# Substitutions in a minibinder against nucleoside 2-deoxyribosyltransferase

Target, nucleoside 2-deoxyribosyltransferase from Paenibacillus larvae: MLPCLVVMAETGPFPQGFHGQLAMTLQECGYKASSLLIESNGSFEKINEQEPESAFIKDQMEQAELVLFDFTLPSPNSYYSAGLARGLGCKTVYSIREGELAESPSWVRRNSPMVWSSPEDFLELLQEKLHLLEEEEDAVQSV

Starting binder, 63 residues: SPLKVMFELLAEYHDLLYKNTKHDEKTLKFGDSFKKSFVSLNKKGKSPSGPVKKIEKFIKENQ

Computed backbone of the complex, before any changes:
Amino acid sequence: MLPCLVVMAETGPFPQGFHGQLAMTLQECGYKASSLLIESNGSFEKINEQEPESAFIKDQMEQAELVLFDFTLPSPNSYYSAGLARGLGCKTVYSIREGELAESPSWVRRNSPMVWSSPEDFLELLQEKLHLLEEEEDAVQSV
Amino acid sequence: SPLKVMFELLAEYHDLLYKNTKHDEKTLKFGDSFKKSFVSLNKKGKSPSGPVKKIEKFIKENQ
């Protein structure tokens, strides 16, 4: 399975168990999900304001085939990590809840984000996005 | 809004930093320092011009 690094802002819009559903969805698409070391598995109410060092984030991103960002609850960490990922040339997928899109920085909007309305919609959009990316790669190789 | 502008600049400058320099420990520590300075000044309602000048200089000197 291909490594996928999940970078989500401090939680609030996601129900209990969403991270497990996300990991299963990624696995069905051929990805093994990992998250940044900020504790997020099954406990979205306790996200420390301390941010991991850039050296650690860089090491995680270099191992990842894909980096998934959600910008619904923005933080400085989310945006500096997104800048780091682009500067490193990582393959990325952006997401944001539709109610937050209009107030988001243009950085998010110009990166073709998945604009989701519910957790279930998030997972459906993600499957579609990843299948499209796989089809593009297969088409390039078969030419 | 000031918060929206801060987020945009953080992403843009970190992209520029890592795209244009070696990804060594010095550069990564500089990036962490830039983020802290920028966020701190923004919380105080102060201009980020100092940190911006420093990161632009660092990028030029370390390309």
């Amino acid at each position: 399975m291909l490594p996928c690094l999940v970078v989500m802002a401090e939680t609030g819009p996601f129900p209990q168990g969403f991270h497990g559903q996300l990991a299963m969805t990624l696995q069905e698409c051929g990805y093994k999900a990992s998250s940044l070391l900020i504790e997020s598995n099954g406990s979205f109410e306790k996200i420390n304001e301390q941010e991991p060092e850039s050296a650690f984030i860089k090491d995680q991103m270099e191992q990842a085939e894909l980096v998934l960002f959600d910008f619904t609850l923005p933080s400085p960490n989310s945006y500096y990590s997104a800048g780091l990922a682009r500067g490193l040339g990582c393959k990325t997928v952006y997401s944001i809840r539709e109610g937050e899109l209009a107030e988001s920085p243009s950085w998010v909007r110009r990166n073709s984000p998945m604009v989701w309305s519910s957790p279930e919609d998030f997972l459906e959009l993600l499957q579609e996005k990843l299948h499209l990316l796989e089809e593009e790669e297969d088409a390039v190789q078969s030419v | 809004s000031p918060l929206k502008v801060m987020f945009e600049l953080l992403a843009e400058y970190h992209d520029l930093l890592y795209k244009n320099t070696k990804h060594d420990e010095k550069t990564l520590k500089f990036g962490d320092s830039f983020k802290k300075s920028f966020v701190s000044l923004n919380k105080k309602g102060k201009s980020p011009s100092g940190p911006v000048k420093k990161i632009e200089k660092f990028i030029k000197e370390n390309q």

The target site is largely helical and spans Glu51 to Lys58, Pro74 to Leu88, and Ala102 to Arg110. The binder meets it with two helices and their connecting loop. Every binder residue named here is numbered below 40, and every target residue above 40.

All structures and binding outcomes here are computed predictions, not measurements. Each variant is built on, and compared with, the best design so far, called the working design.

## Y18G

Binder Tyr18, in the first helix, rests against target Leu84 and Gly87. Does Y18G make the association less stable?

Result: Yes, it is predicted to be far less stable. No reliable bound arrangement emerges. Glycine removes the ring and may also loosen the helix.

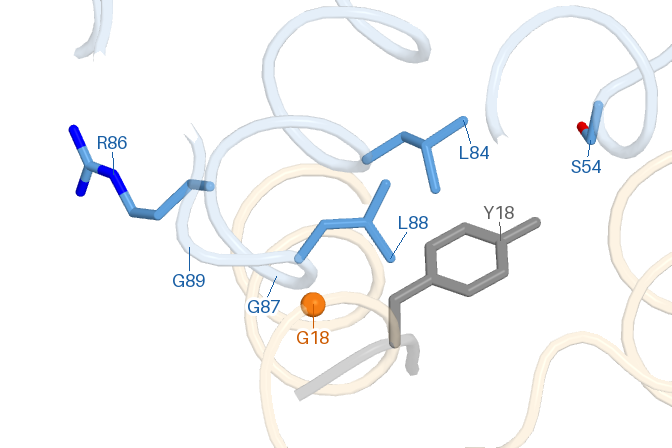
Y18G laid onto the earlier design's pose, with the old side chain gray, the new residue orange and target residues, including Leu84 and Gly87, blue. Throughout, dashed lines are the polar contacts of just the one model drawn; the discussion ignores those that don't recur across predictions.

## A11Q

Binder Ala11, in the first helix, sits against target Tyr79 and Trp107. Does A11Q compromise recognition of the target?

Result: Yes, predicted recognition is severely compromised. The binder cannot be placed with confidence, perhaps because glutamine is too large for the space beside these rings.

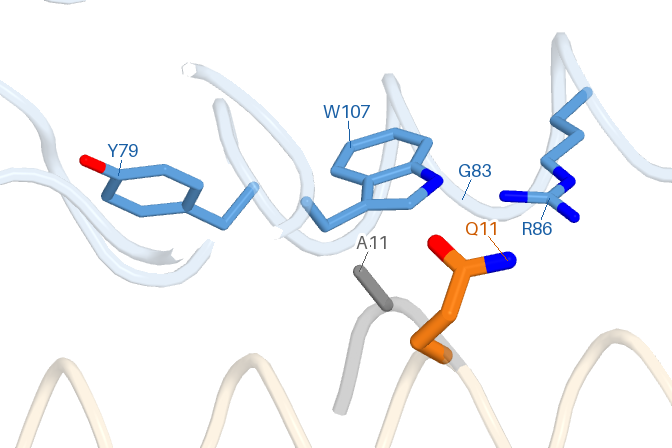
A11Q with target Tyr79, Gly83, Arg86 and Trp107.

## L10F and D15E

In the first helix, Leu10 touches target Pro76, while Asp15 meets Gly83, Arg86 and Trp107 and hydrogen-bonds to the Gly87 backbone. Does pairing L10F with D15E improve binding, or is it a liability?

Result: It's a predicted liability. Phe10 adds contact with Tyr80, and Glu15 trades the Gly87 bond for a salt bridge to Arg86 and a hydrogen bond to Trp107. Binder Phe7 loses Pro105. The larger side chains may shift the helix, but neither can be blamed alone.

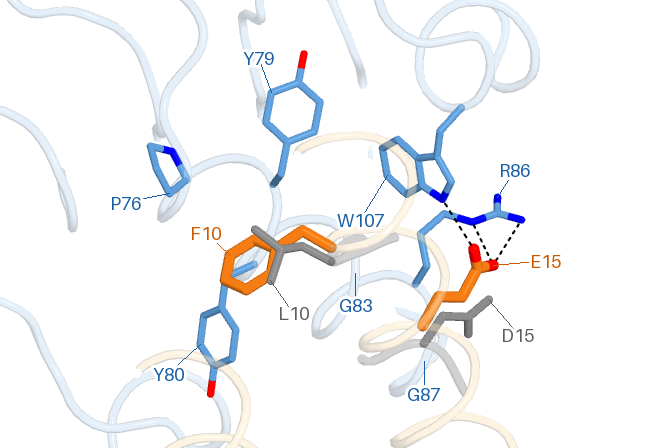
L10F and D15E with target Pro76, Tyr80, Arg86 and Trp107.

## D15R and K35E

Binder Asp15 lies against target Arg86, while Lys35, in the second helix, forms a salt bridge with Glu51 and touches Tyr80. Is the D15R and K35E variant a stronger binder than the working design?

Result: No, it is predicted to be far weaker. No dependable complex is found. Either charge reversal could bring repulsion, Arg15 from Arg86 or Glu35 from Glu51.

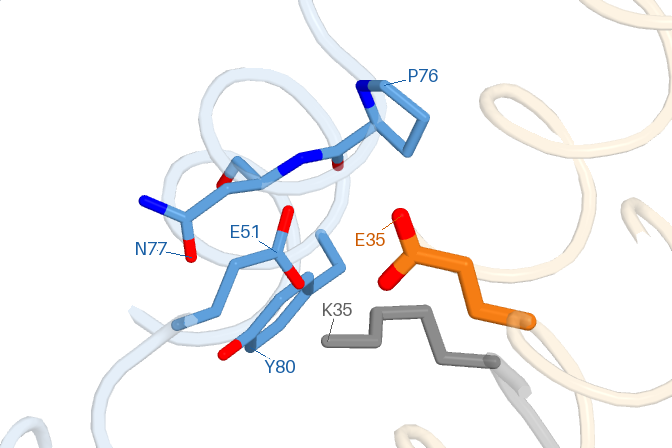
K35E laid onto the earlier design's pose, with target Glu51, Asn77 and Tyr80.

## F7Y

Binder Phe7, in the first helix, nestles among target Pro74, Ser75, Pro76, Tyr79 and Pro105. Does F7Y make the association less stable?

Result: No, the modelled association becomes more stable, and F7Y is carried forward. Tyr7 keeps the same neighbours. Binder Lys35 gains a hydrogen bond to Asn77, while Glu8 exchanges one to Ser106 for packing. The ring presumably preserves the fit, though the contacts show no direct role for the hydroxyl.

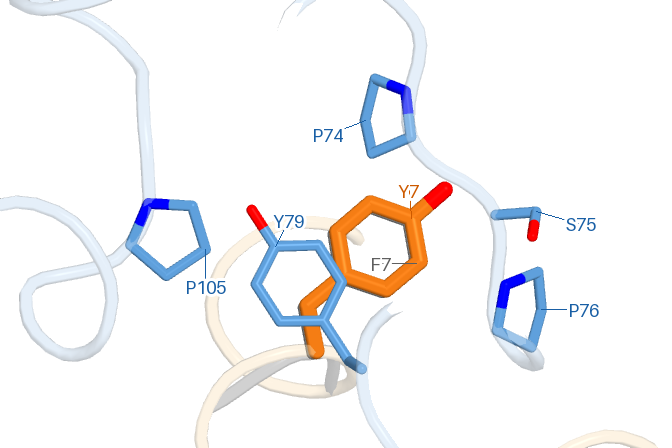
F7Y with target Pro74, Pro76, Tyr79 and Pro105.

## E12K and H23Y

Glu12, in the first helix, touches target Trp107 and forms a salt bridge with Arg110. His23, in the binder's loop, meets Lys58 and Leu88. Do E12K and H23Y compromise recognition?

Result: Yes, computed recognition suffers greatly. Lys12 has no lasting target contact, and binder Lys4 and Tyr7 both lose Pro105. Tyr23 lies against Leu84, Gly87 and Leu88, hydrogen-bonding to the Gly87 backbone. Reversing the charge beside Arg110 is a plausible cause, though it is not tested alone.

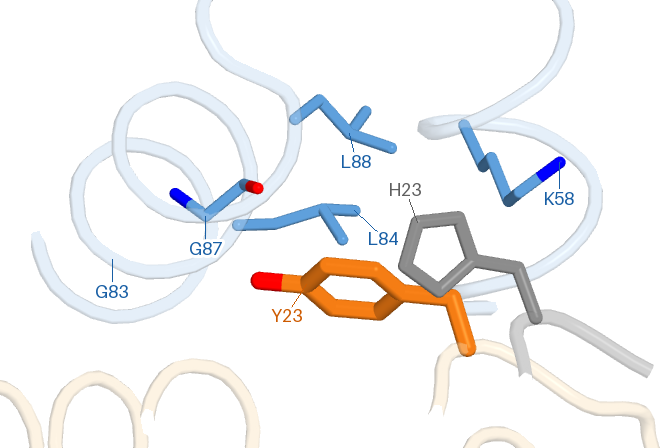
H23Y with target Lys58, Leu84, Gly87 and Leu88.

## D15Y and G31A

Binder Asp15 contacts target Gly83, Arg86, Trp107 and the Gly87 backbone. Gly31, in the second helix, has no regular partner. Does pairing D15Y with G31A improve binding, or is it a liability?

Result: It improves predicted binding, and both substitutions join the working design. Tyr15 gives up the aspartate's hydrogen bonds but covers Gly83, Arg86, Gly87 and Trp107. Ala31 grazes Ser54, and binder Lys35 gains a hydrogen bond to Tyr80. A ring may suit the flat surface that the target's glycines leave, and alanine may steady the helix; their contributions cannot be separated.

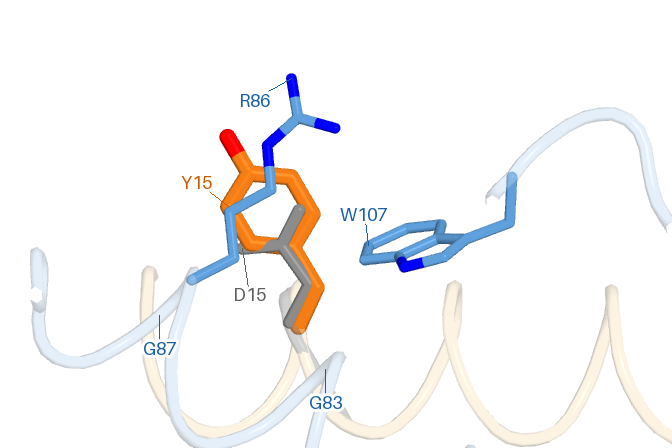
D15Y with target Gly83, Arg86, Gly87 and Trp107.

## A31R and K35M

Binder Ala31 just reaches target Ser54, while Lys35 pairs with Glu51 and hydrogen-bonds to Asn77 and Tyr80. Is the A31R and K35M variant a stronger binder than the working design?

Result: No, it is expected to be much weaker. Arg31 meets Ser54 and hydrogen-bonds to Tyr80, Met35 keeps only packing against Tyr80, and binder Val39 loses Pro76. Crowding at 31, lost polar bonds at 35, or both may be responsible.

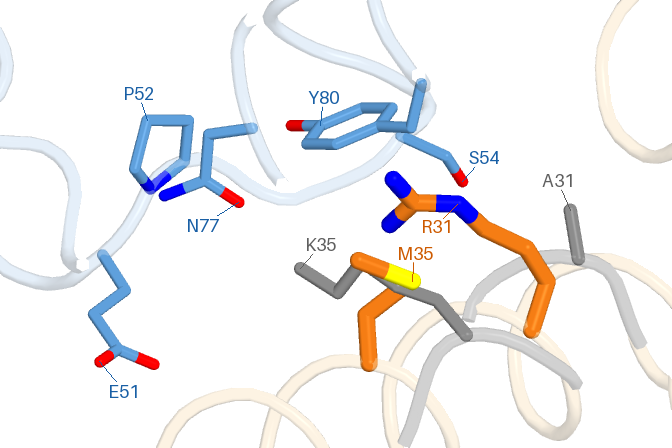
A31R and K35M with target Glu51, Ser54, Asn77 and Tyr80.

## A11L

The methyl group of binder Ala11 lies against target Tyr79 and Trp107. Does A11L make the association less stable?

Result: Yes, predicted stability falls sharply. Leu11 adds contact with Ala82 and Gly83, but binder Tyr7 loses Pro105 and Glu8 loses Trp107. Since polar glutamine and nonpolar leucine both fare badly, size is the likely problem.

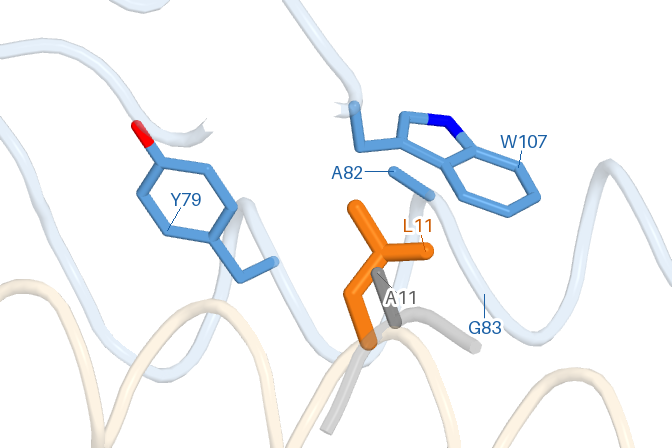
A11L with target Tyr79, Ala82, Gly83 and Trp107.

## D32Y

Asp32, in the second helix, touches target Glu53 and hydrogen-bonds to the backbone and side chain of Ser54. Does D32Y compromise recognition?

Result: Yes, modelled recognition is far poorer. Tyr32 touches only Glu53, while binder Lys35 gains a salt bridge to Glu53 and loses its bond to Tyr80. A bulky ring probably cannot reproduce the short carboxylate's hold on Ser54.

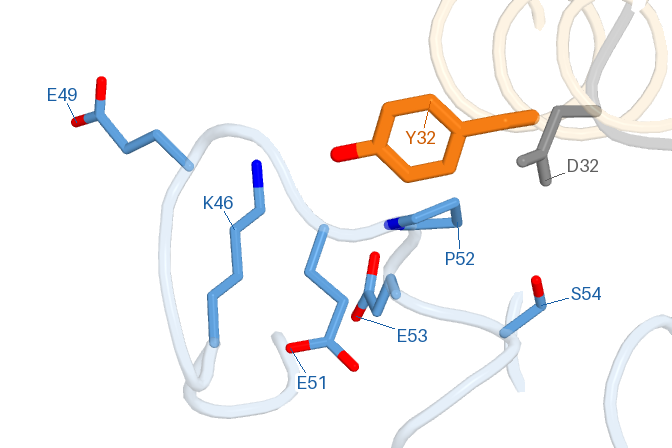
D32Y with target Glu51, Glu53 and Ser54.

## A31H

Binder Ala31 makes only glancing contact with target Ser54. Does A31H improve binding, or is it a liability?

Result: It's a large predicted liability. The variant finds no convincing position on the target. Together with the variant containing A31R, this suggests there is little room here.

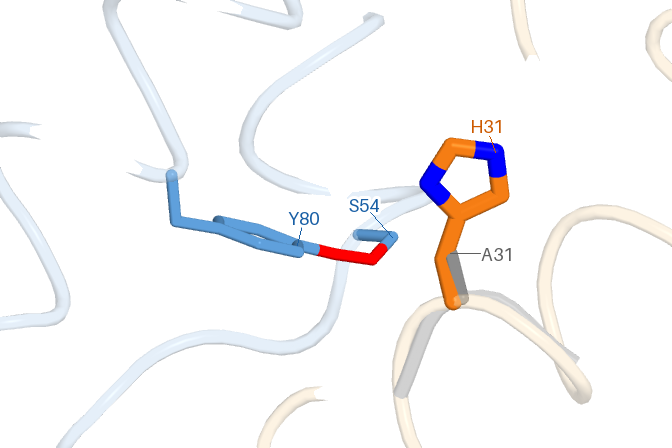
A31H with target Ser54 and Tyr80.

## K4M and Y18H

Lys4, early in the first helix, runs along target Glu103, Ser104 and Pro105, near the like-charged Arg109. Binder Tyr18 covers Leu84 and Gly87. Is the K4M and Y18H variant a stronger binder than the working design?

Result: No, its computed binding is far weaker. Met4 retains only Pro105, while His18 keeps the tyrosine's partners. Among other shifts, binder Leu28 and Asp32 stop packing against Ser54. Reduced contact at 4 or the smaller ring at 18 could be the cause.

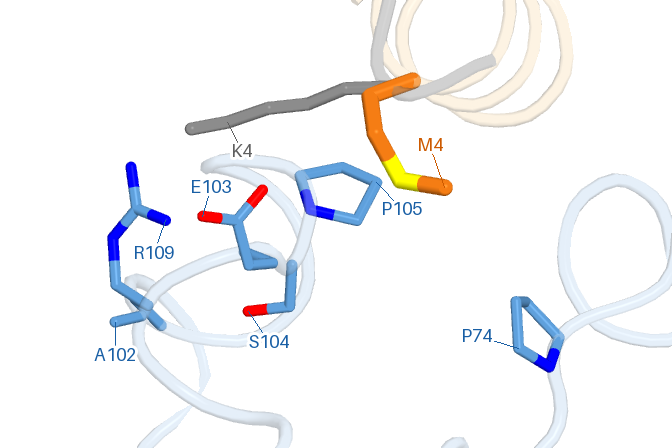
K4M with target Glu103, Ser104, Pro105 and Arg109.

## Y7Q

Binder Tyr7 contacts target Pro74, Ser75, Pro76, Tyr79 and Pro105. Does Y7Q make the association less stable?

Result: Yes, it is predicted to be much less stable. Gln7 keeps only Tyr79 and Pro105, and binder Asp32 loses packing against Glu53 and Ser54. This proline-rich patch appears to need the broad face of an aromatic ring.

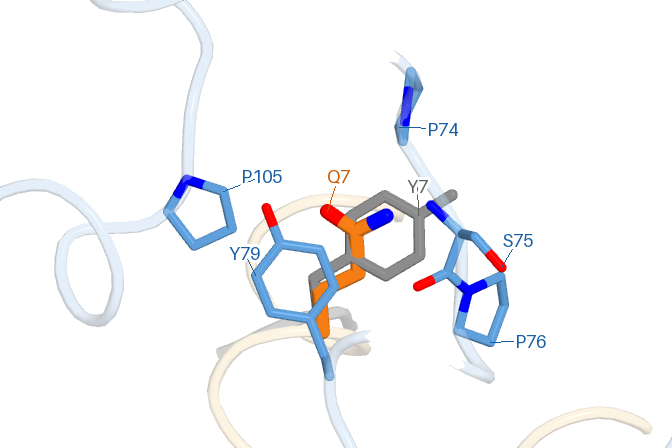
Y7Q with target Pro74, Ser75, Pro76, Tyr79 and Pro105.

## E8V

Glu8, in the first helix, touches target Pro105, hydrogen-bonds to the backbone of Ser106 and Trp107, and forms a salt bridge with Arg110. Does E8V compromise recognition?

Result: No, predicted recognition is about the same, and the working design keeps Glu8. Val8 touches only Pro105, and binder Lys4 moves away from Ser104 and Arg109. The lost polar bonds may barely repay the cost of stripping water from glutamate.

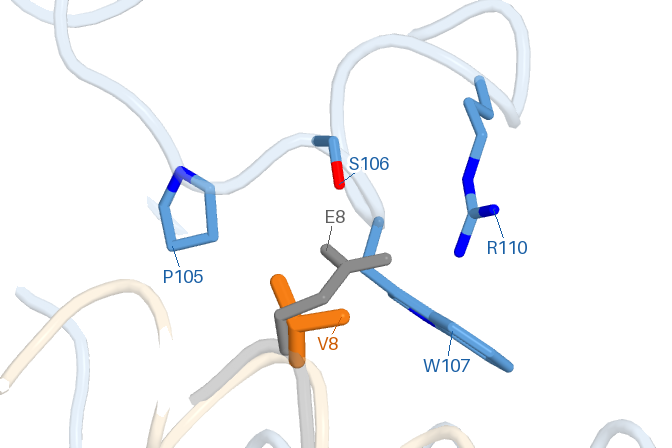
E8V with target Pro105, Ser106, Trp107 and Arg110.

## K4R

Binder Lys4 lies along target Glu103 to Pro105, close to Arg109. Does K4R improve binding, or is it a liability?

Result: It's a serious liability in the prediction. Arg4 keeps those neighbours and adds a salt bridge to Glu103 and a hydrogen bond to its backbone. The contacts do not explain the loss.

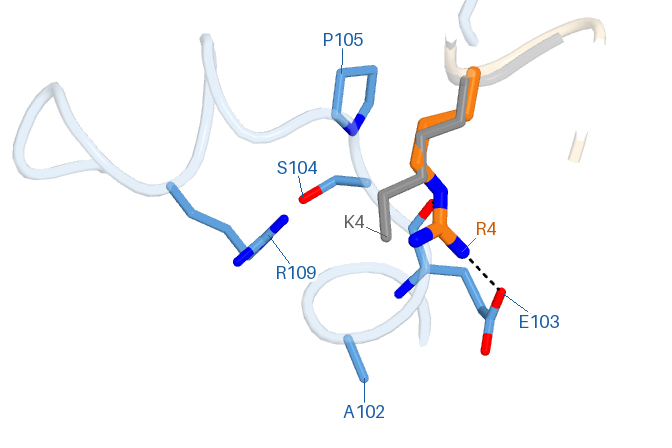
K4R with target Glu103, Pro105 and Arg109.

## L10Q

Binder Leu10 leans on target Pro76. Is the L10Q variant a stronger binder than the working design?

Result: No, it is predicted to be far weaker. Gln10 leaves Pro76 and only brushes Tyr80, although binder Lys4 gains a salt bridge to Glu103. Nonpolar cover for the proline seems important.

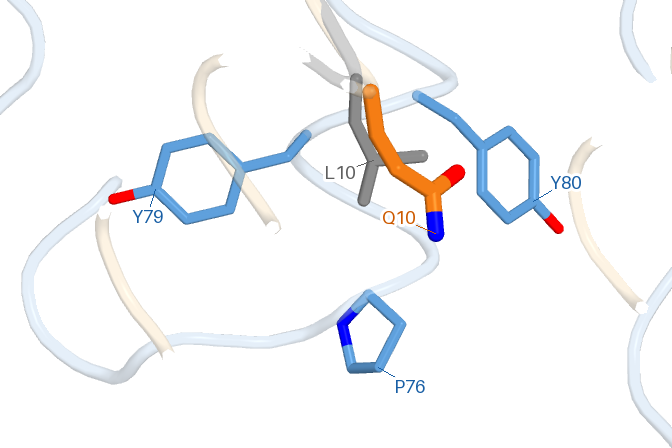
L10Q with target Pro76, Tyr79 and Tyr80.

## L28N

Leu28, in the second helix, touches target Ser54, Ala55 and Lys58. Does L28N make the association less stable?

Result: No, the computed association becomes more stable, and L28N is kept. Asn28 retains Ser54 and Ala55 but leaves Lys58, and binder Asp32 loses some packing while keeping its hydrogen bonds. A smaller polar residue may suit this polar patch, but no new contact accounts for the gain.

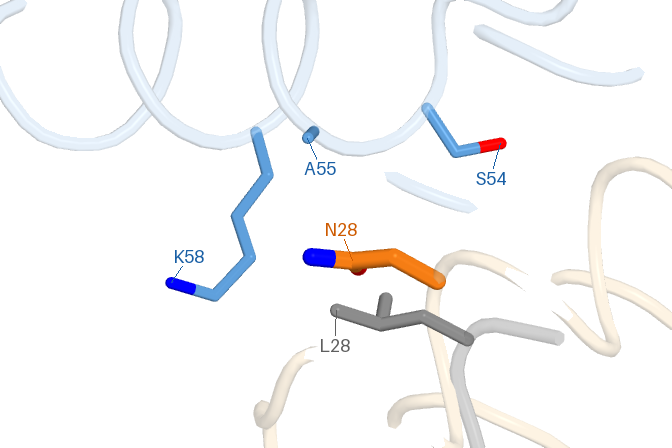
L28N with target Ser54, Ala55 and Lys58.

## The final design: F7Y, D15Y, L28N and G31A

The best design overall is: SPLKVMYELLAEYHYLLYKNTKHDEKTNKFADSFKKSFVSLNKKGKSPSGPVKKIEKFIKENQ

It is predicted to bind far better than the starting binder, and its interface is modelled with confidence.

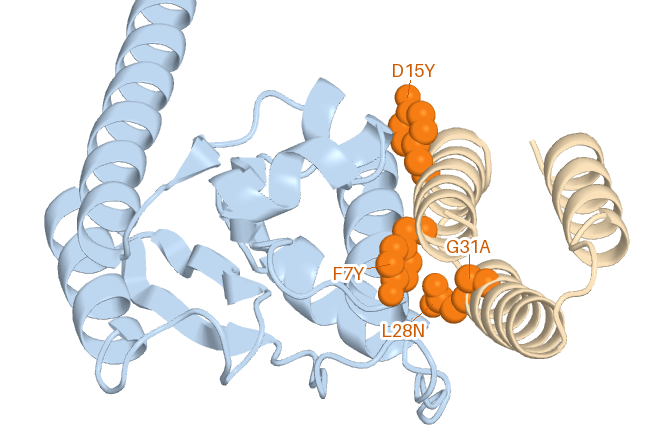
The final complex, with the target pale blue, the binder pale orange and the side chains from F7Y, D15Y, L28N and G31A as orange spheres.

## What this target wants from a binder

The binder's first helix carries most of the interface. The predictions favor an aromatic ring at 7, preferably tyrosine, against the target's prolines, leucine at 10 over Pro76, and a small alanine at 11 beside Tyr79 and Trp107. They also favor keeping Tyr18 over Leu84 and Gly87, and lysine at 4. Tyr15 across the target's glycines and Glu12 near Arg110 are supported only by paired substitutions.

On the second helix, the predictions favor asparagine over leucine at 28, a small residue at 31, and Asp32 bonded to target Ser54. Lys35 beside target Tyr80 also looks worth keeping, though it is never changed alone.

They disfavor bulk at 11, 31 or 32, glutamine at 7 or 10, glycine at 18, arginine at 4 and, less certainly, charge reversals at 12, 15 or 35. Contacts alone are an unreliable guide: Arg4 adds polar bonds at a large predicted cost, while Val8 sheds them with little effect.